# Mutating a minibinder against a glyoxalase-like protein

The target was a glyoxalase-like domain-containing protein from *Gordonia amarae*.

Target sequence: MLELTDPEQKIQADDVRRTAEFWSAALGLSVSEAGDGAAALFDERHTVRMTVYPEQVGRQTLSKDTPIELRAYDTQDVVAAVERLTALGAGPLVGDSYPAHPGHASLTDPAGNVVSIRSALPAKPQ

Starting binder: MRRRLIVRVELRDPDDPDSYVVIRLYEDEDGRLFIMILILDSDDEVSVRWRRLTREEFERLARRLEELRRAQ

All structures and binding changes described here were computed predictions, not measurements.

## Mutant 1: E45Y and W50F

On the binder's fourth strand, E45 lay against target P102, and W50 against target G91 and P92. Together, E45Y and W50F were predicted to be highly beneficial for binding, and the mutant became the incumbent.

Y45 spread across the target's A100, H101 and P102, while F50 kept the tryptophan's partners and added target T86. Both rings probably fitted these loop surfaces better, though neither mutation was tested alone.

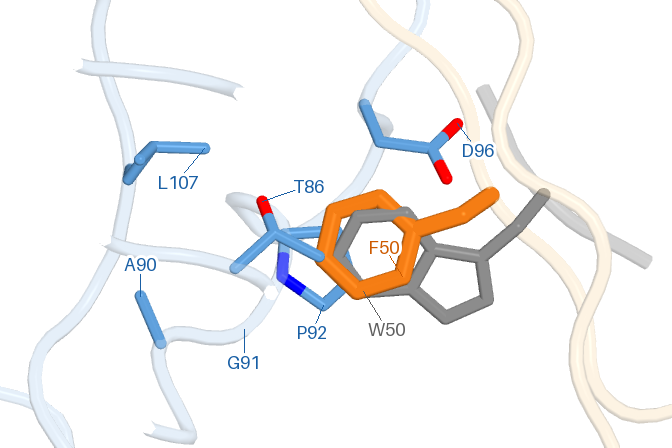
W50F is shown near target T86, G91 and P92, with the old side chain gray, the new one orange and target residues blue. The close-ups each come from a single predicted structure, whose polar contacts are dashed; the text counts only contacts that most of the models share.

## Mutant 2: V48H and R51Y

Binder V48 rested on the target helix at V82, while R51, on the same strand, had no lasting contact. With V48H and R51Y, predicted affinity worsened sharply, and the incumbent stayed.

H48 touched target V82 and L107 and hydrogen-bonded to the backbone of target S106; Y51 found no partner. One hydrogen bond may not have repaid placing a polar ring between hydrophobic side chains.

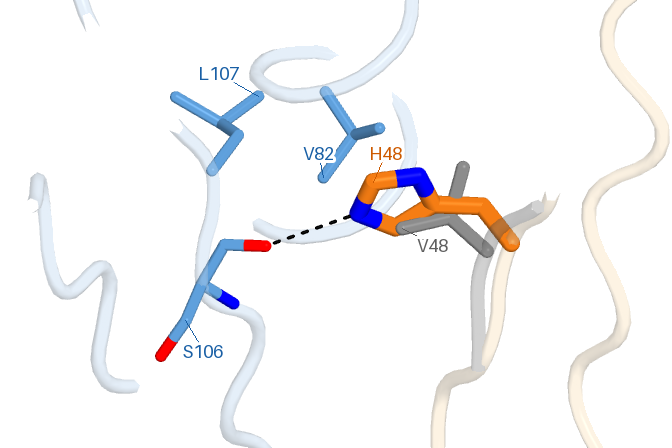
V48H is shown with target V82, S106 and L107.

## Mutant 3: D44R and F50M

Binder D44 hydrogen-bonded to target T75, lay against target K124 and paired backbones with target G103. F50 covered target T86, G91 and P92. D44R with F50M yielded a much looser predicted binder and was dropped.

No reliable binding arrangement emerged. Arginine would have put a positive charge beside the target's lysine, and methionine lacked the flat ring, so either could have been responsible.

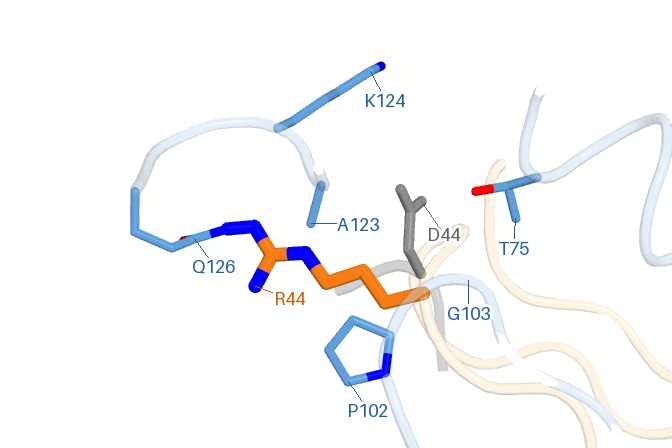
D44R is shown near target T75, G103 and K124.

## Mutant 4: R2F and F50Q

R2, in the binder's N-terminal loop, touched target L88, and F50 sat on the target's G91–P92 loop. R2F and F50Q were predicted to be severely detrimental to binding and were not kept.

The mutant could not be placed on the target with confidence. Glutamine was plausibly a poor substitute for a ring stacked against glycine and proline.

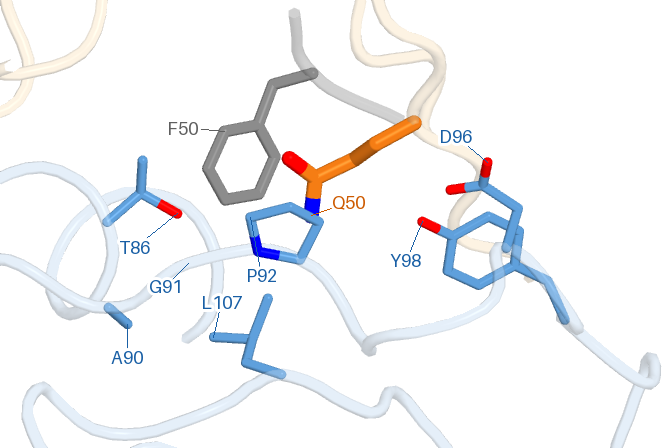
F50Q is shown near target T86, G91 and P92.

## Mutant 5: L38Q and F50Q

L38, on the binder's third strand, packed against target V79 and V82, while F50 held its patch around target P92. After L38Q and F50Q, modelled affinity fell steeply, leaving the incumbent in place.

The binder docked differently. Q38 grazed target L93 and D96, and Q50 touched target V114 and hydrogen-bonded to the backbone of target G112. Making two hydrophobic anchors polar probably removed much of what held the original orientation.

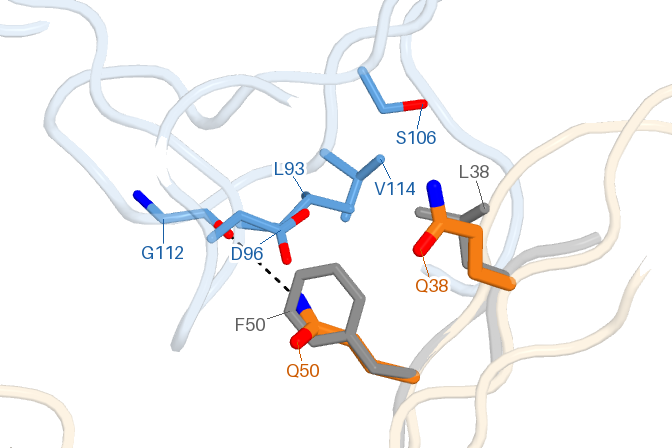
L38Q and F50Q are shown near target L93, D96, G112 and V114, with the earlier binder superimposed.

## Mutant 6: L40E, D44N and Y45L

Binder L40 and D44 both met target T75, D44 also met target G103 and K124, and Y45 covered target A100 to P102. L40E, D44N and Y45L gave a far looser predicted binder, which was discarded.

Its position on the target was uncertain. One end of the interface had exchanged a hydrophobic contact for a charge, and lost both an aspartate and a ring; the separate costs were unknown.

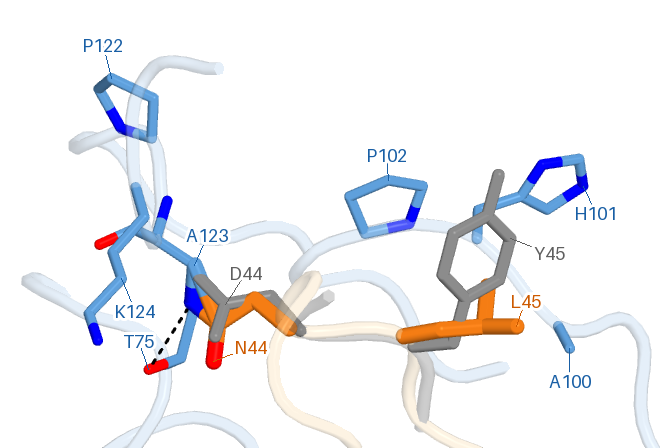
D44N and Y45L are shown near target T75, H101, P102 and K124.

## Mutant 7: R3I and L38Y

Binder R3, in the N-terminal loop, hydrogen-bonded to the backbone of target T86, A87 and A90 and touched target G89. L38 sat on target V79 and V82. R3I and L38Y were predicted to harm binding greatly and were rejected.

No dependable complex was modelled. Isoleucine had no side-chain donor for the carbonyls at the end of the target helix, and tyrosine may have been too large for the valine patch.

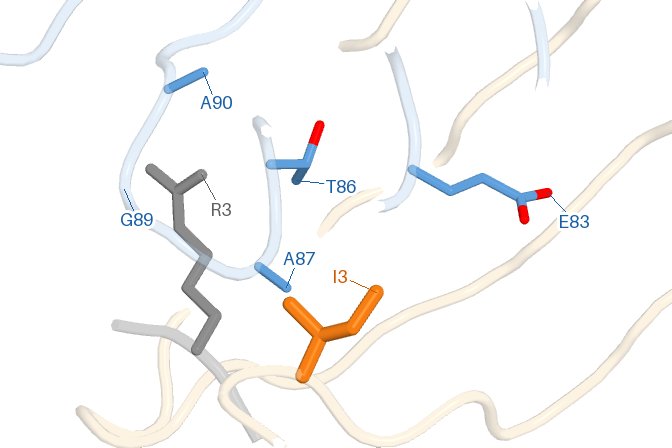
R3I is shown near target T86, A87, G89 and A90.

## Mutant 8: M1R and V48F

Binder M1 only brushed target R18 and A87 to G89, and V48 touched target V82. With M1R and V48F, predicted affinity was roughly maintained, so the incumbent remained.

R1 stayed peripheral. F48 added target L107, while binder F50 lost target G91, perhaps an even trade. Position 48 evidently had room for a ring, suggesting that any fault of the earlier histidine lay in polarity rather than size.

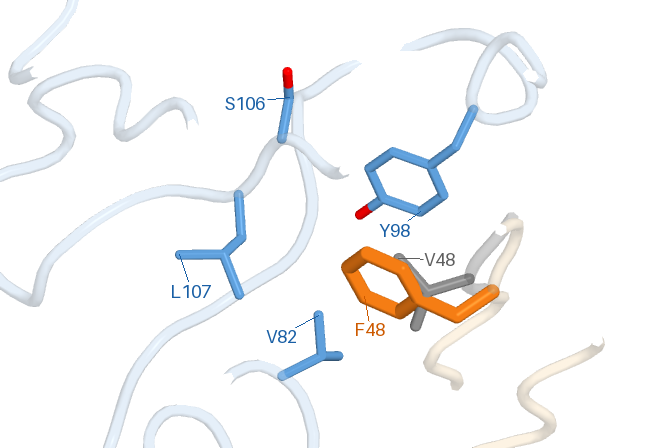
V48F is shown with target V82 and L107.

## Mutant 9: R3N and Y20L

Binder R3 bonded to the backbone of target T86, A87 and A90, and Y20, on the second strand, touched target V79. R3N with Y20L yielded a tighter predicted binder, the new incumbent.

N3 kept the bonds to target T86 and A87 and settled against the latter, whereas L20 scarcely reached target V79. Binder E29 gained a salt bridge to target R18. A compact donor may have suited the helix end, although the gain could not be assigned to either mutation.

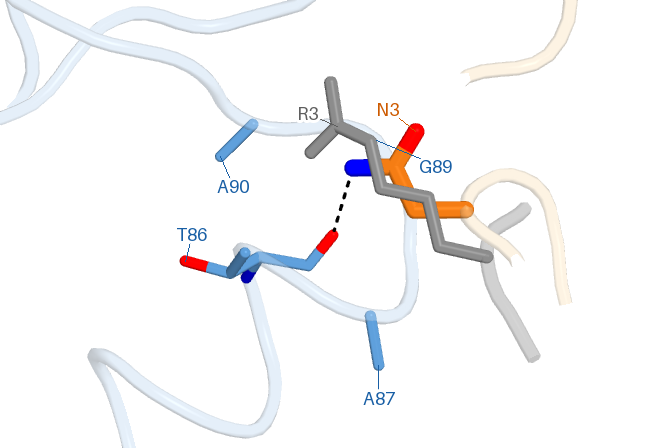
R3N is shown with target T86, A87 and A90.

## Mutant 10: R2F and R49F

Binder R2 lay on target L88, and R49, on the fourth strand, only skimmed target Y98. R2F and R49F were predicted to be about neutral for binding and were not carried forward.

F2 kept the contact with target L88, and F49 made none that lasted. This tolerance of R2F pointed to F50Q as the likelier problem in mutant 4.

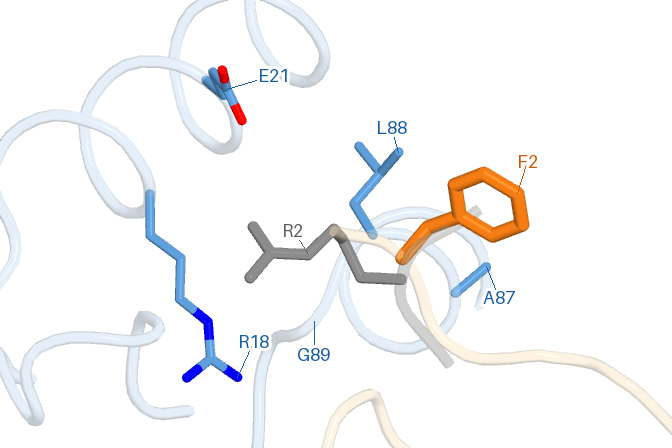
R2F is shown near target R18, E21 and L88.

## Mutant 11: E29R and S42D

In the binder's loops, E29 formed a salt bridge with target R18, and S42 lightly touched target K124. With E29R and S42D, computed affinity worsened markedly, and both were dropped.

R29 now lay against the target's arginine, and D42 had no stable partner. Turning attraction into repulsion was the probable cost.

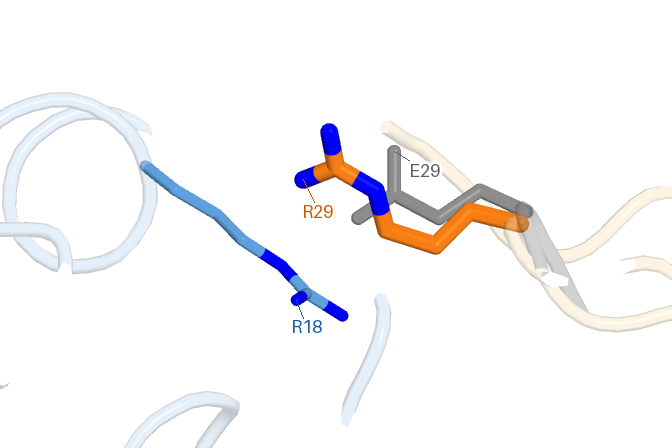
E29R is shown beside target R18.

## Mutant 12: R8N and L38H

R8, on the binder's first strand, formed a salt bridge with target E83, and L38 covered target V79 and V82. R8N and L38H produced a much weaker predicted binder, and the incumbent stood.

The docking was too uncertain to show contacts. Asparagine could not supply the charge, and histidine, like glutamine and tyrosine before it, probably matched the valines poorly.

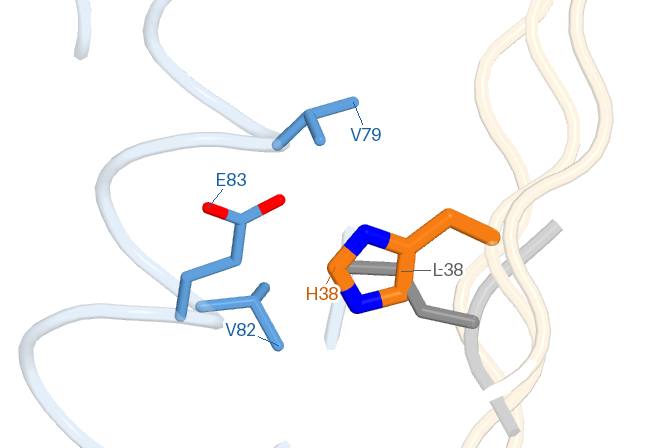
L38H is shown near target V79, V82 and E83.

## Mutant 13: V21A, R24L and F34W

On the binder's second strand, R24 formed a salt bridge with target E83. Neither V21 nor third-strand F34 consistently touched the target. V21A, R24L and F34W were predicted to benefit binding, and this mutant became the incumbent.

L24 still touched target E83, and binder R8 now packed against that glutamate as well as bridging to it. A21 and W34 made no steady contact. One arginine there apparently sufficed, but the contacts did not explain the gain.

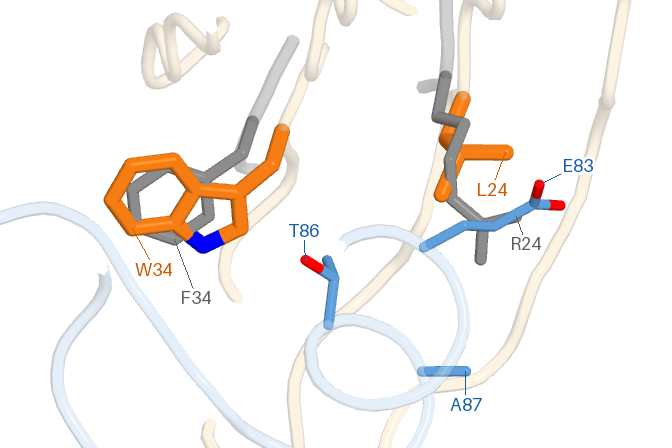
R24L and F34W are shown with target E83, T86 and A87.

## Mutant 14: R8F and D44V

Binder R8 paired with target E83, while D44 touched target T75 and K124 and bonded to the backbone of target G103. After R8F and D44V, predicted affinity dropped heavily, and neither was kept.

F8 touched target E83 without offsetting its charge, and binder E10 now lay near that same acid. V44 retained only the backbone bond. Losing charge complementarity at both sites was a likely cause.

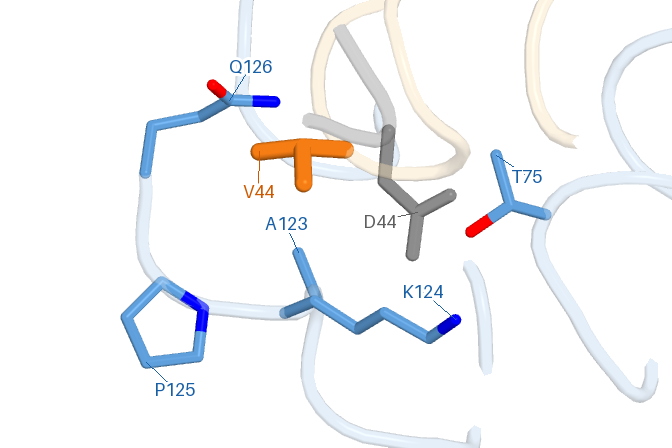
D44V is shown near target T75 and K124.

## Mutant 15: R8S, E29D and M36W

Binder R8 and E29 formed salt bridges with target E83 and R18, respectively, while third-strand M36 grazed target E83 and T86. R8S, E29D and M36W yielded a far looser predicted binder and were discarded.

D29 preserved its bridge and W36 packed against target V82 and E83, but S8 lost contact, and binder N3 let go of target A87. The missing arginine was the main suspect, as every mutant replacing R8 had fared badly.

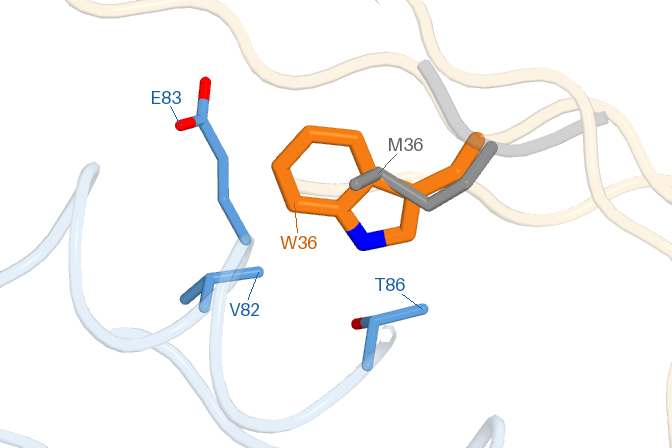
M36W is shown with target V82, E83 and T86.

## Mutant 16: M1S, L38I and R49H

Binder M1 touched target A87, L38 sat on target V79 and V82, and R49 had no regular partner. M1S, L38I and R49H were predicted to leave binding essentially unchanged, so the incumbent was retained.

The S1 backbone hydrogen-bonded to target R18, and H49 touched target S97. I38 kept both valines and added target E83. Unlike the other replacements for L38, isoleucine preserved size and hydrophobicity, which probably explained its tolerance.

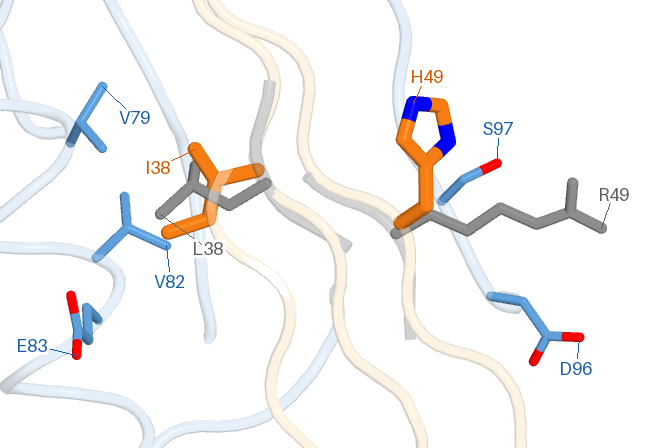
L38I and R49H are shown with target V79, V82, E83 and S97.

## Mutant 17: R2P and R49H

Binder R2 touched target L88 and formed a salt bridge with target E21, but also lay near the positive target R18. R49 remained unpaired. With R2P and R49H, modelled affinity held about level, and the incumbent stayed.

P2 kept only target L88, perhaps shedding an attraction and a repulsion of similar weight. H49 touched target S97 and bonded to the backbone of target D96, with no evident net benefit.

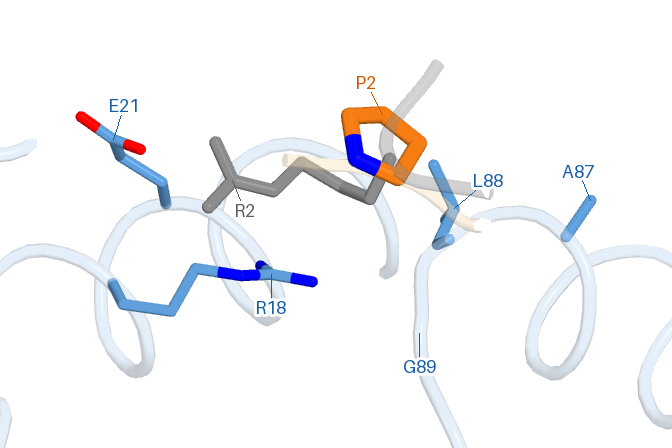
R2P is shown near target R18, E21 and L88.

## Mutant 18: R2I and N3Y

Binder R2 lay among target R18, E21 and L88, and N3 hydrogen-bonded to the backbone of target T86 and A87. R2I with N3Y gave a much looser predicted binder and was rejected.

I2 barely reached target R18, Y3 touched target T86 without either hydrogen bond, and binder F50 lost target L107. Since position 2 had tolerated phenylalanine and proline, N3Y was the likelier cause.

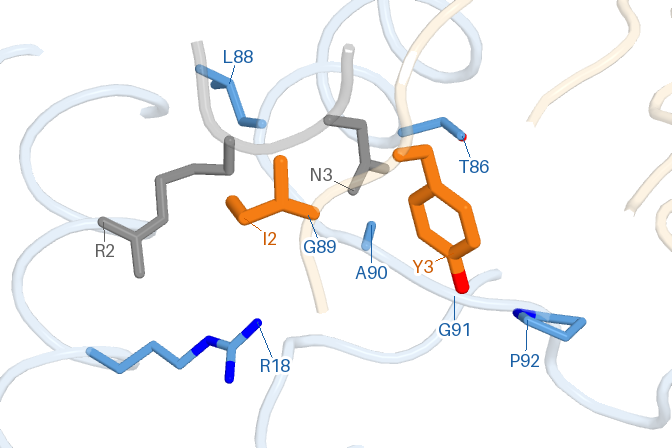
R2I and N3Y are shown near target R18, T86 and L88.

## What the target wants from a binder

The best design was mutant 13, carrying R3N, Y20L, V21A, R24L, F34W, E45Y and W50F. It had a confidently modelled interface and was predicted to bind far better than the starting binder.

Final binder: MRNRLIVRVELRDPDDPDSLAVILLYEDEDGRLWIMILILDSDDYVSVRFRRLTREEFERLARRLEELRRAQ

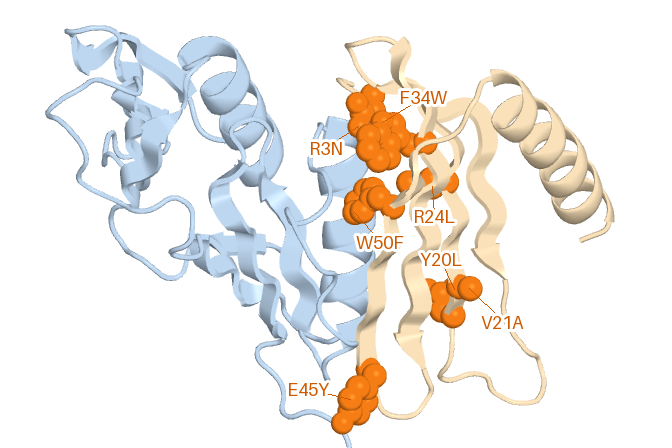
The whole final complex is shown with the target pale blue, the binder pale orange and side chains that differ from the start as orange spheres.

The predictions favored hydrophobic cover for the target's V79 and V82, with leucine or isoleucine at binder position 38 and valine or phenylalanine at 48. They also favored rings on the flanking target loops: binder Y45 on A100 to P102, and binder F50 on G91 and P92.

Around this core, the preferred polar residues were binder R8 opposite target E83, an acid at binder 29 opposite target R18, and binder D44 beside target T75 and K124. Binder position 3 did best with asparagine, bonding to the backbone at target T86 and A87. Binder positions 1, 2 and 49 accepted varied side chains without a gain.

The predictions argued against polar replacements at binder positions 38, 48 and 50, giving up R8 or D44, placing isoleucine or tyrosine at position 3, and facing the target's R18 with an arginine at position 29. Because every mutant combined mutations, these single-position preferences remained inferences.